Designing a minibinder against a DUF4410 domain-containing protein

The target is a DUF4410 domain-containing protein from Betaproteobacteria.

Target sequence: MFVAAAVFLTGCASVYVDTATKEVADADIKRPAIPLAATLVFDFQTNGAPNARATQLLKDQVTAQVQKTGIFEIAKGEAAGKAALLTITLNNVLITKDAAQQGFVTGLTFGLAGSAVTDGYICTVTYVPANGSSTVVATAKHAIHTTLGNASAPANAVKSASIEEGVRTMMRQIVANALRDLSTNPQLK

Starting binder: MTSEEIFEILKKRLNEDFKDVPEEKRKAVMPFIKLNFDLMKAGDEPLTEVQYNYLKERFRQFLKKLN

Computed backbone of the complex, before any changes:
Amino acid sequence: MFVAAAVFLTGCASVYVDTATKEVADADIKRPAIPLAATLVFDFQTNGAPNARATQLLKDQVTAQVQKTGIFEIAKGEAAGKAALLTITLNNVLITKDAAQQGFVTGLTFGLAGSAVTDGYICTVTYVPANGSSTVVATAKHAIHTTLGNASAPANAVKSASIEEGVRTMMRQIVANALRDLSTNPQLK
Amino acid sequence: MTSEEIFEILKKRLNEDFKDVPEEKRKAVMPFIKLNFDLMKAGDEPLTEVQYNYLKERFRQFLKKLN
């Protein structure tokens, strides 16, 4: 009766996107009158080291997100070498009690409770003006929780259809938050 | 090397590092490591130590959470 159903469910993973980091309303983005010309460099990292597969998978989405904000004009070709530099670094780390207690993930407090394995994400957006003005930086944080079998859904998280969809949702939200915060910095010129 | 061959090496390495864990538990967790491996591996190069240590820690965390 229910024993067979429980056996089938115990081998499944469920992926949840944390809700502490919200979608960004377009109205919250402060746009310059003339978009800032910048060369875009995106780097997805795992434990602080480049992850070429994830970078390749997500680069088009990140590029489109940057373009959609209207803050930057992405410089290409010969112009790229003369433009400002916009870097977006996304670092994925596991959030564990041991890592948090030893300070390796200080500032990442998402979802340490319950039956989930939690991936933390730190997005750092850095704008280096071409004219030698001060570098402008913004950061945002996010999390993805994974449960096995029939474990209870984590609090403050929304179930995703797949791990890839969860990662794409997390990326949309974290990059938008970092870019929104960057846009409101009065030094961004 | 193919991604399949690299994953078999990963499997062997994890099974050896967690040999004190019952085989049935290791088998239950391994498919979820495959999902992350597929997102990480784009080419034919062996896993770096950083990549392996991430997957190893993820394997350990899932073993702790197994119902």
């Amino acid at each position: 009766m229910f024993v067979a159903a429980a056996v089938f469910l115990t081998g499944c993973a469920s992926v949840y996107v944390d809700t502490a980091t919200k979608e960004v309303a377009d109205a919250d983005i402060k746009r310059p009158a003339i978009p800032l010309a910048a060369t875009l460099v995106f780097d997805f990292q795992t434990n602080g080291a480049p992850n070429a597969r994830a970078t390749q998978l997500l680069k088009d989405q990140v590029t489109a997100q940057v373009q959609k904000t209207g803050i930057f004009e992405i410089a290409k070709g010969e112009a790229a070498g003369k433009a400002a530099l916009l870097t977006i670094t996304l670092n994925n780390v596991l959030i564990t009690k041991d890592a948090a207690q030893q300070g390796f993930v200080t500032g990442l407090t998402f979802g340490l409770a319950g039956s989930a394995v939690t991936d933390g994400y730190i997005c750092t957006v850095t704008y280096v003006p071409a004219n030698g003005s001060s570098t402008v930086v913004a950061t945002a944080k996010h999390a993805i929780h994974t449960t096995l079998g029939n474990a209870s859904a984590p609090a403050n998280a929304v179930k995703s259809a797949s791990i890839e969809e969860g990662v794409r949702t997390m990326m949309r939200q974290i990059v938008a938050n970092a870019l929104r915060d960057l846009s409101t910095n009065p030094q961004l010129k | 090397m193919t991604s399949e061959e690299i994953f078999e090496i990963l499997k062997k390495r994890l099974n050896e590092d967690f040999k004190d864990v019952p085989e049935e538990k290791r088998k239950a967790v391994m498919p979820f490591i495959k999902l992350n491996f597929d997102l990480m591996k784009a080419g034919d190069e062996p896993l770096t130590e950083v990549q392996y240590n991430y997957l190893k820690e993820r394997f350990r965390q899932f073993l702790k959470k197994l119902n």

Every structure and outcome here comes from computer prediction, and none has been measured.

1. Problem: In the starting binder, our first reference, Leu39 of helix 2 rests on the target's Leu57 and Ile163, while Asn67 has no steady contact. How is predicted binding affected by Leu39Arg with Asn67Asp? Solution: Negatively, so the reference stands. The candidate cannot be placed confidently. A charge on a hydrophobic patch is the likely cost, though the two substitutions are not separated.

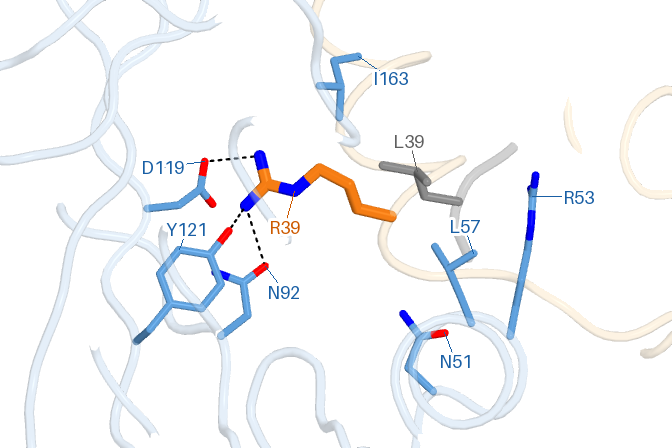
Leu39Arg near the target's Arg53, Leu57 and Ile163, with the old side chain gray, the new one orange and target residues blue. In every panel, a dashed line is a polar contact in that particular model; only those that persist from model to model count as bonds in the text.

2. Problem: The binder's Asn36, in helix 2, only grazes the target's Ile163. Is Asn36Leu bad news for predicted binding? Solution: Yes, it suffers, and we keep the reference. No reliable binding arrangement emerges. Leucine might seem a natural neighbour for isoleucine, and the contacts do not explain the loss.

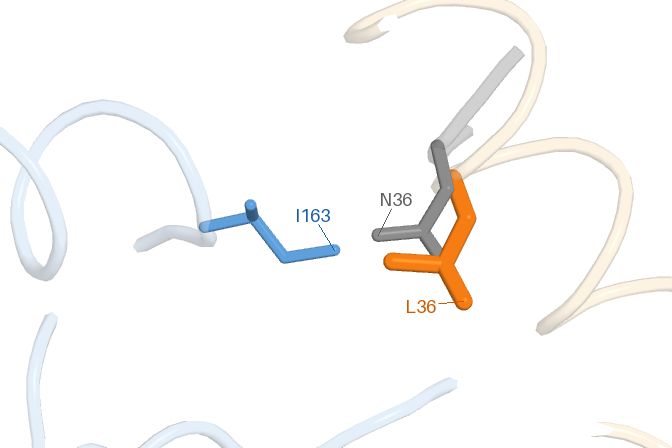
Asn36Leu beside the target's Ile163.

3. Problem: The binder's Asp38 has no stable partner. Its Tyr54, in helix 3, lies against the target's Thr46, Asn92 and Leu94 and hydrogen-bonds to Asn92 and Asp119. Identify the impact of Asp38Ser with Tyr54Asn on predicted binding strength. Solution: It is essentially unaffected, and neither is kept. Asn54 retains the target's Thr46 and hydrogen-bonds to Asn47, while Ser38 makes a backbone hydrogen bond with Arg53. These bonds may offset the lost ring contacts.

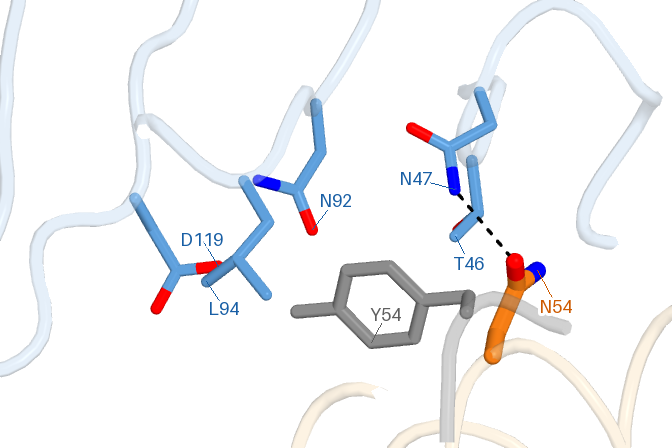
Tyr54Asn among the target's Thr46, Asn47, Asn92, Leu94 and Asp119.

4. Problem: The binder's Phe32, in helix 2, covers the target's Gly11, Cys12, Ala13 and Leu148. If we make Phe32Glu, do we lose predicted affinity? Solution: No, we gain a great deal, and this becomes the reference. Glu32 keeps only the target's Leu148, but the binder's Val29 now reaches Leu148 too, its Phe62 meets Thr147, and its Lys65 hydrogen-bonds to the Ala116 backbone. Removing the ring may let the binder settle more closely.

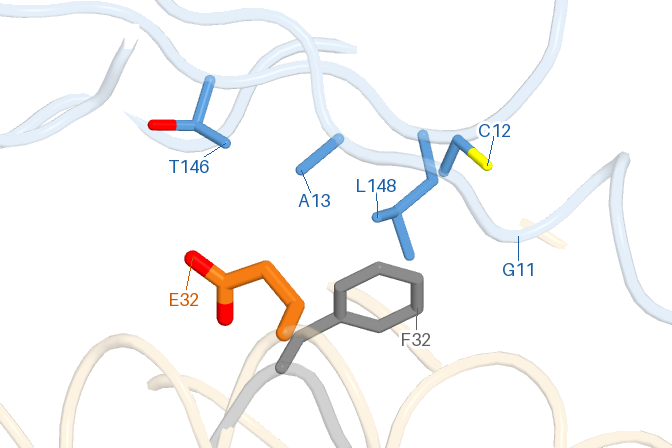
Phe32Glu with the target's Gly11, Cys12, Ala13, Thr146 and Leu148.

5. Problem: The binder's Leu39 now leans on the target's Ile163 alone. How is modelled binding affected by Leu39Lys? Solution: Very negatively, and leucine stays. The binder has no dependable placement. As with arginine, the likely trouble is a charged group facing a nonpolar surface, which cannot replace the water it sheds.

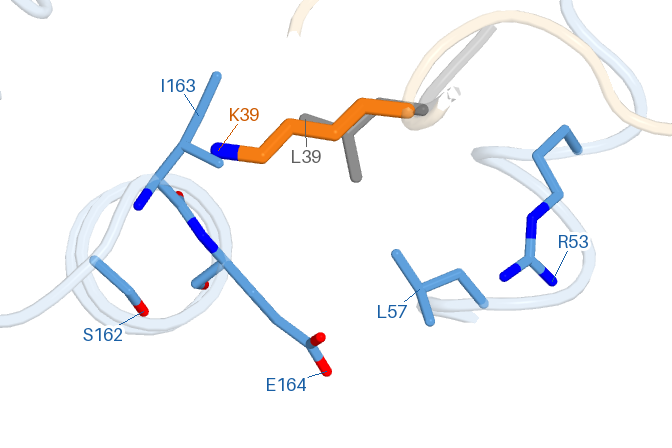
Leu39Lys laid onto the earlier design's pose, near the target's Leu57, Ile163 and Glu164.

6. Problem: The binder's Glu32 touches the target's Leu148. Its Arg58, in helix 3, forms a salt bridge with Asp119 and a hydrogen bond with Thr146. Is Glu32Leu with Arg58Gly bad news for predicted binding? Solution: Yes, it suffers badly, and the reference stands. The complex becomes uncertain. Glycine can make neither of arginine's side-chain bonds and tends to weaken helices, but Leu32 may share the blame.

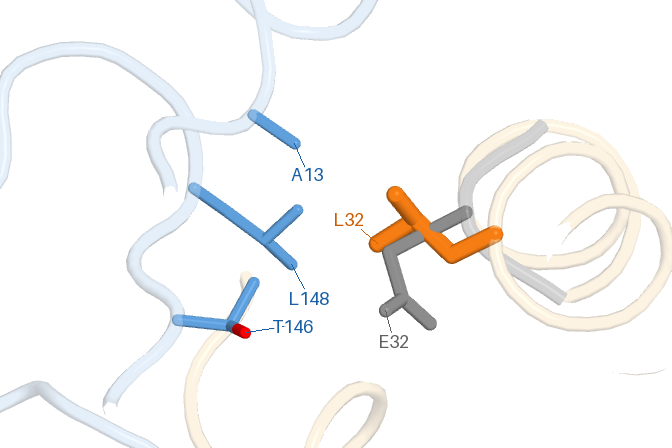
Glu32Leu beside the target's Ala13, Thr146 and Leu148.

7. Problem: The binder's Phe62, in helix 3, lies across the target's Val117, Thr146, Thr147 and Leu148. Identify the impact of Phe62Leu on predicted binding strength. Solution: It decreases sharply, so phenylalanine stays. The candidate finds no convincing position. Leucine is hydrophobic too, but probably cannot cover these strands as a flat ring does.

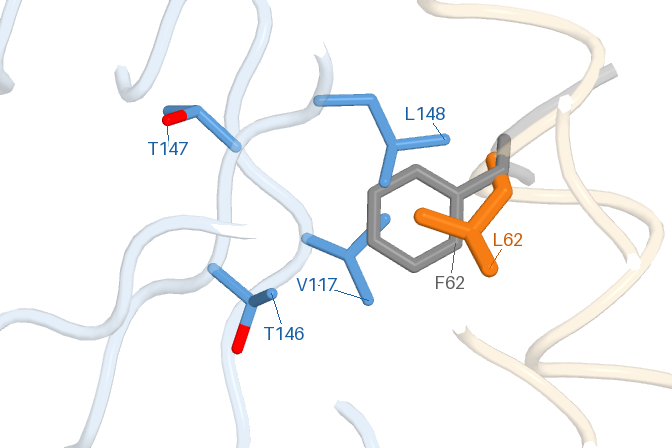
Phe62Leu laid onto the earlier design's pose, with the target's Val117, Thr146, Thr147 and Leu148.

8. Problem: The binder's Leu39 still contacts only the target's Ile163. If we make Leu39Phe, do we lose predicted affinity? Solution: No, we gain it, and this is the new reference. Phe39 reaches the target's Leu57, Ile163, Glu164 and Val167. The binder's Glu32 picks up Ala13 and its Met40 picks up Phe44, although its Ala42 slips off Arg53. The larger nonpolar side chain seems to fill this patch between target helices more fully.

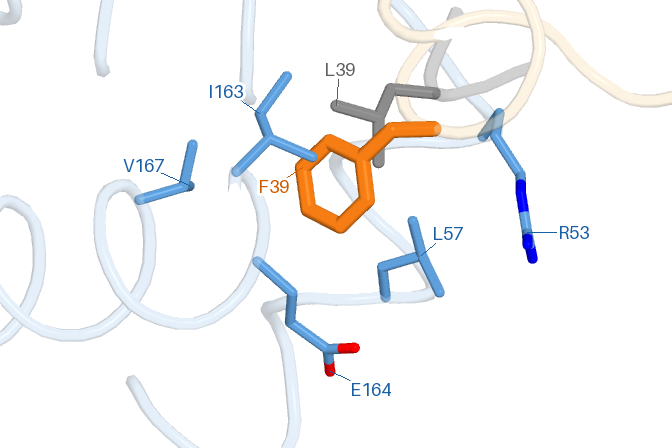
Leu39Phe among the target's Arg53, Leu57, Ile163, Glu164 and Val167.

9. Problem: With Phe39 in place, the binder's Phe62 still spans the target's Val117 and Thr146 to Leu148. How is computed binding affected by Phe62Leu now? Solution: Very negatively again, and the reference holds. The placement is once more unreliable, so better packing at position 39 apparently cannot make up for this ring.

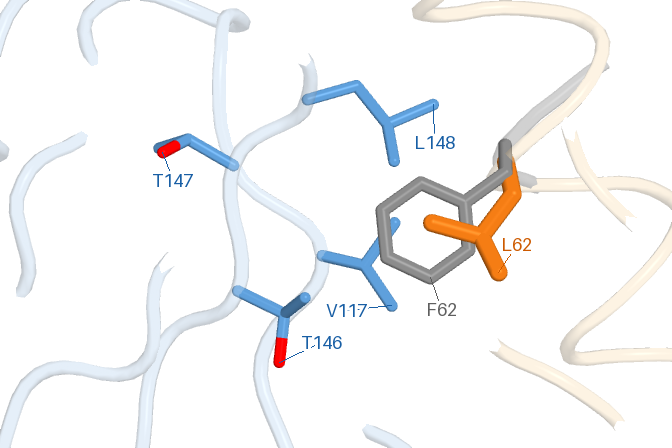
Phe62Leu near the target's Val117, Thr146, Thr147 and Leu148.

10. Problem: Consider the binder's Phe62 on those same target residues. Is Phe62Trp bad news for predicted binding? Solution: Yes, it suffers, though less than with leucine, and we keep phenylalanine. Trp62 preserves the ring's contacts, and the binder gains some with the target's Arg53 and Val117. However, the binder's Val29, Glu32 and Phe39 lose the target's Leu148, Ala13 and Glu164, respectively. The extra bulk may nudge helix 2 out of place.

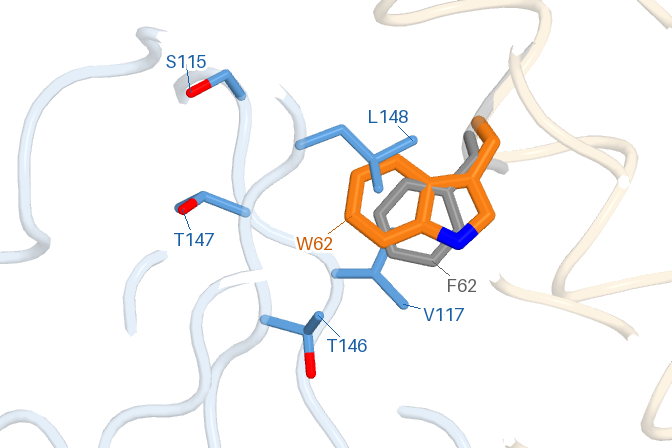
Phe62Trp with the target's Ser115, Val117, Thr146, Thr147 and Leu148.

11. Problem: The binder's Gln61, in helix 3, touches the target's Val117 and hydrogen-bonds to the Ile95 backbone. Identify the impact of Gln61Phe on predicted binding strength. Solution: It decreases, and glutamine stays. Phe61 contacts the target's Leu94, Thr96 and Val117 but cannot make the hydrogen bond, and the binder's Glu57 loses Leu94. This site seems to prefer a flexible, polar side chain.

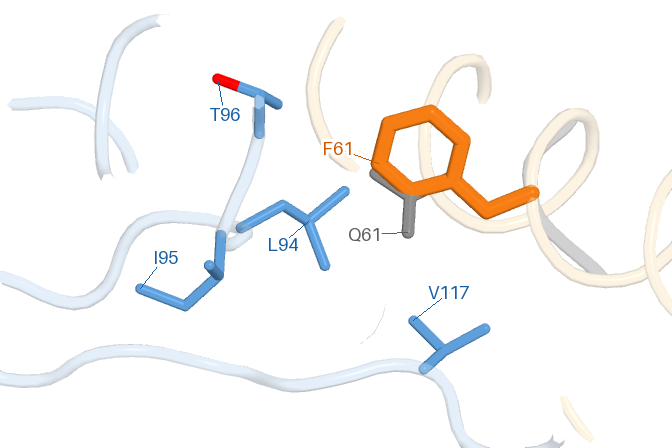
Gln61Phe beside the target's Leu94, Ile95, Thr96 and Val117.

12. Problem: The binder's Leu66, in the tail after helix 3, just brushes the target's Leu148. If we make Leu66Tyr, do we lose predicted affinity? Solution: Yes, it falls, and the reference is unchanged. Tyr66 does settle on Leu148, and contacts appear with the target's Asn47 and Asn92. But the binder's Glu32, Met40 and Phe62 lose the target's Ala13, Phe44 and Thr147, respectively. The added ring may shift the whole fit.

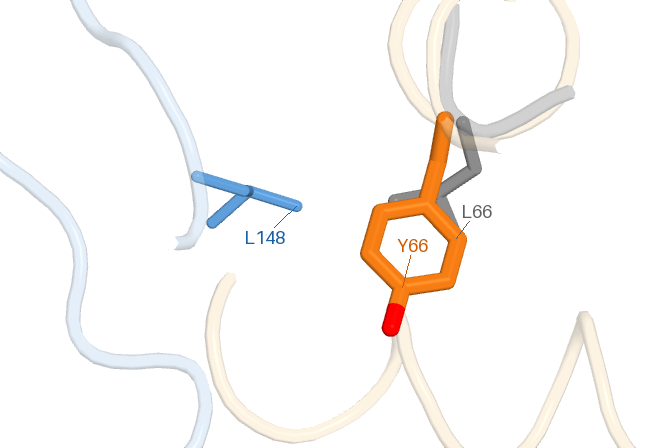
Leu66Tyr next to the target's Leu148.

13. Problem: The binder's Lys41, ending helix 2, and Ala42, in the following loop, both graze the target's Arg53. How is predicted binding affected by Lys41Phe with Ala42Gly? Solution: Positively, and both enter the reference. Phe41 rests on the target's Thr46 and Asn51, and the binder's Asp38, Phe39 and Gly42 make backbone hydrogen bonds with Arg53. Contacts with the target's Ile95 and Thr147 are lost. Removing a positive charge and a methyl group may let Arg53 approach the helix end, but neither substitution can be credited alone.

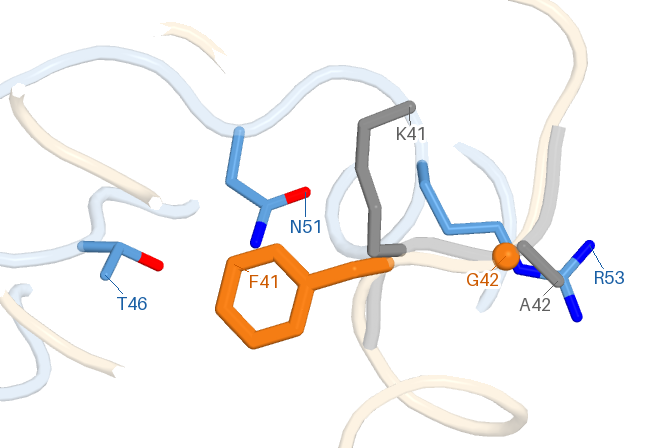
Lys41Phe and Ala42Gly with the target's Thr46, Asn51 and Arg53.

14. Problem: The binder's Phe41 touches the target's Thr46 and Asn51, and its Gln61 now touches Thr96 and Val117. Is Phe41Met with Gln61Arg bad news for predicted binding? Solution: No, it is neutral news, and neither is adopted. Met41 keeps only Thr46, and the binder's Tyr54 loses the target's Asn92. Arg61 lies along the target's Leu94 and Val117 and hydrogen-bonds to the Ile95 backbone. Gains and losses may cancel.

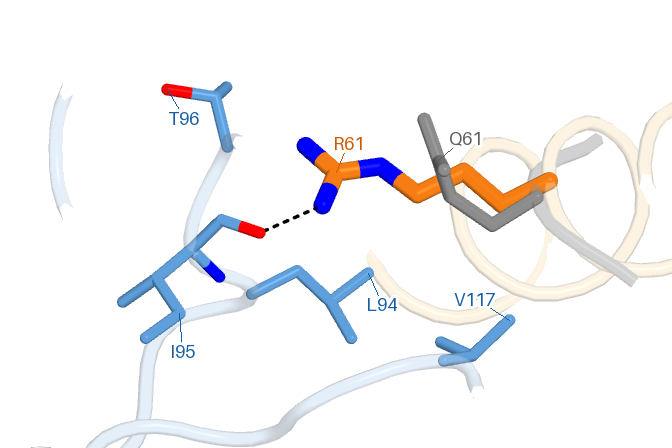
Gln61Arg among the target's Leu94, Ile95, Thr96 and Val117.

15. Problem: The binder's Lys65, in helix 3, meets a target loop, touching Ser115 and hydrogen-bonding to the Gly114 backbone. Identify the impact of Lys65Met on predicted binding strength. Solution: It is about the same, so lysine stays. Met65 gives up the hydrogen bond but lies along the target's Ser115, Ala116 and Val117, with small shifts elsewhere. Nonpolar packing apparently serves as well as the charged tip.

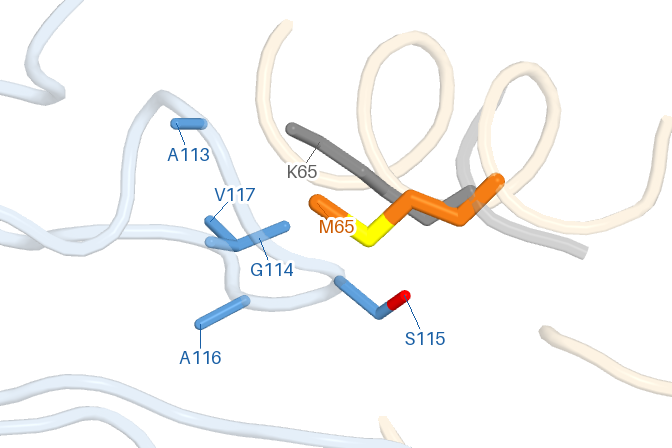
Lys65Met beside the target's Ala113, Gly114, Ser115, Ala116 and Val117.

16. Problem: The binder's Arg58 still pairs with the target's Asp119 and hydrogen-bonds to Thr146. If we make Arg58Ser, do we lose predicted affinity? Solution: Yes, it falls steeply, and arginine stays. No trustworthy arrangement is found. Serine is short and uncharged, so the lost bonds are the likely cause. Losing arginine could likewise account for candidate 6, which leaves the effect of Leu32 unknown.

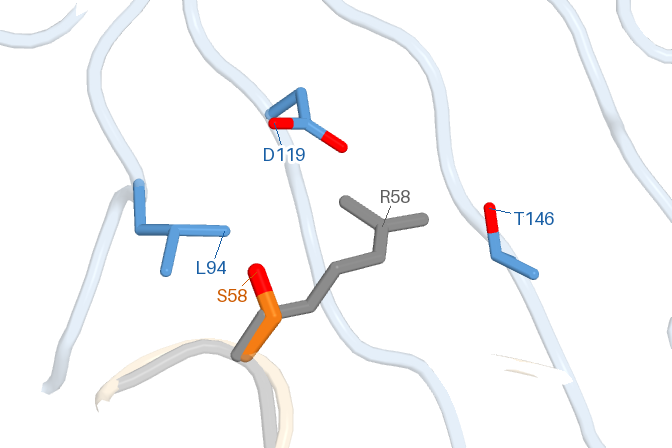
Arg58Ser laid onto the earlier design's pose, near the target's Leu94, Asp119 and Thr146.

17. Problem: The binder's Asn36 skims the target's Ile163, and its Glu57, in helix 3, rests on Leu94. How is modelled binding affected by Asn36Gln with Glu57Asp? Solution: It isn't, really, and the reference stands. Gln36 remains marginal, the shorter Asp57 scarcely reaches Leu94, and the binder's Lys65 adds a contact with the target's Val117. Both substitutions preserve the chemistry at what seem to be peripheral sites.

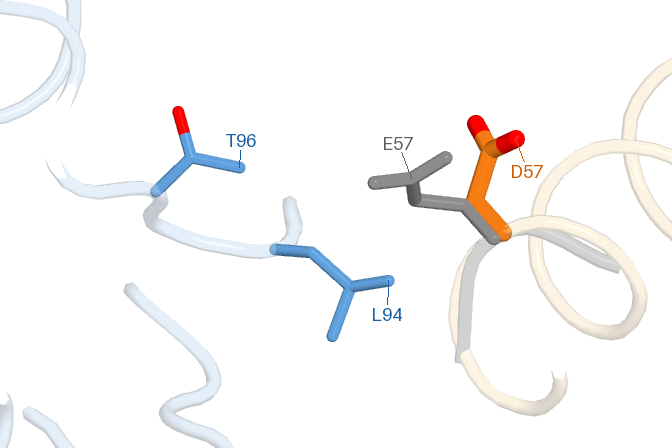
Glu57Asp beside the target's Leu94 and Thr96.

The best design is candidate 13, which carries Phe32Glu, Leu39Phe, Lys41Phe and Ala42Gly. It is predicted to bind far better than the starting binder, with a confidently modelled interface.

Final binder: MTSEEIFEILKKRLNEDFKDVPEEKRKAVMPEIKLNFDFMFGGDEPLTEVQYNYLKERFRQFLKKLN

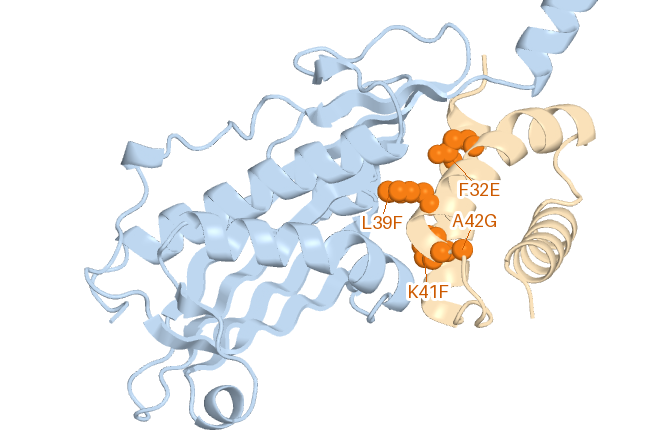
The final complex, with the target pale blue, the binder pale orange and the side chains that differ from the start as orange spheres.

What does this target want from a binder? The predictions favor three anchors: a large nonpolar ring at binder position 39 against the target's Leu57, Ile163 and Val167; arginine at 58 to reach Asp119 and Thr146; and phenylalanine at 62 across Val117, Thr146 and Leu148. They also favor glutamate over phenylalanine at binder position 32, and Phe41 together with Gly42, where the binder's backbone engages the target's Arg53.

There appears to be more freedom at binder position 65, which accepts methionine. Polar replacements at 36, 38, 54, 57 and 61 are tolerated too, though seen only in paired substitutions. The predictions argue against positive charge at 39, small residues at 58, leucine or tryptophan at 62, leucine at 36, phenylalanine at 61 and tyrosine at 66. A new ring is favored only where it fits without disturbing the rest of the interface.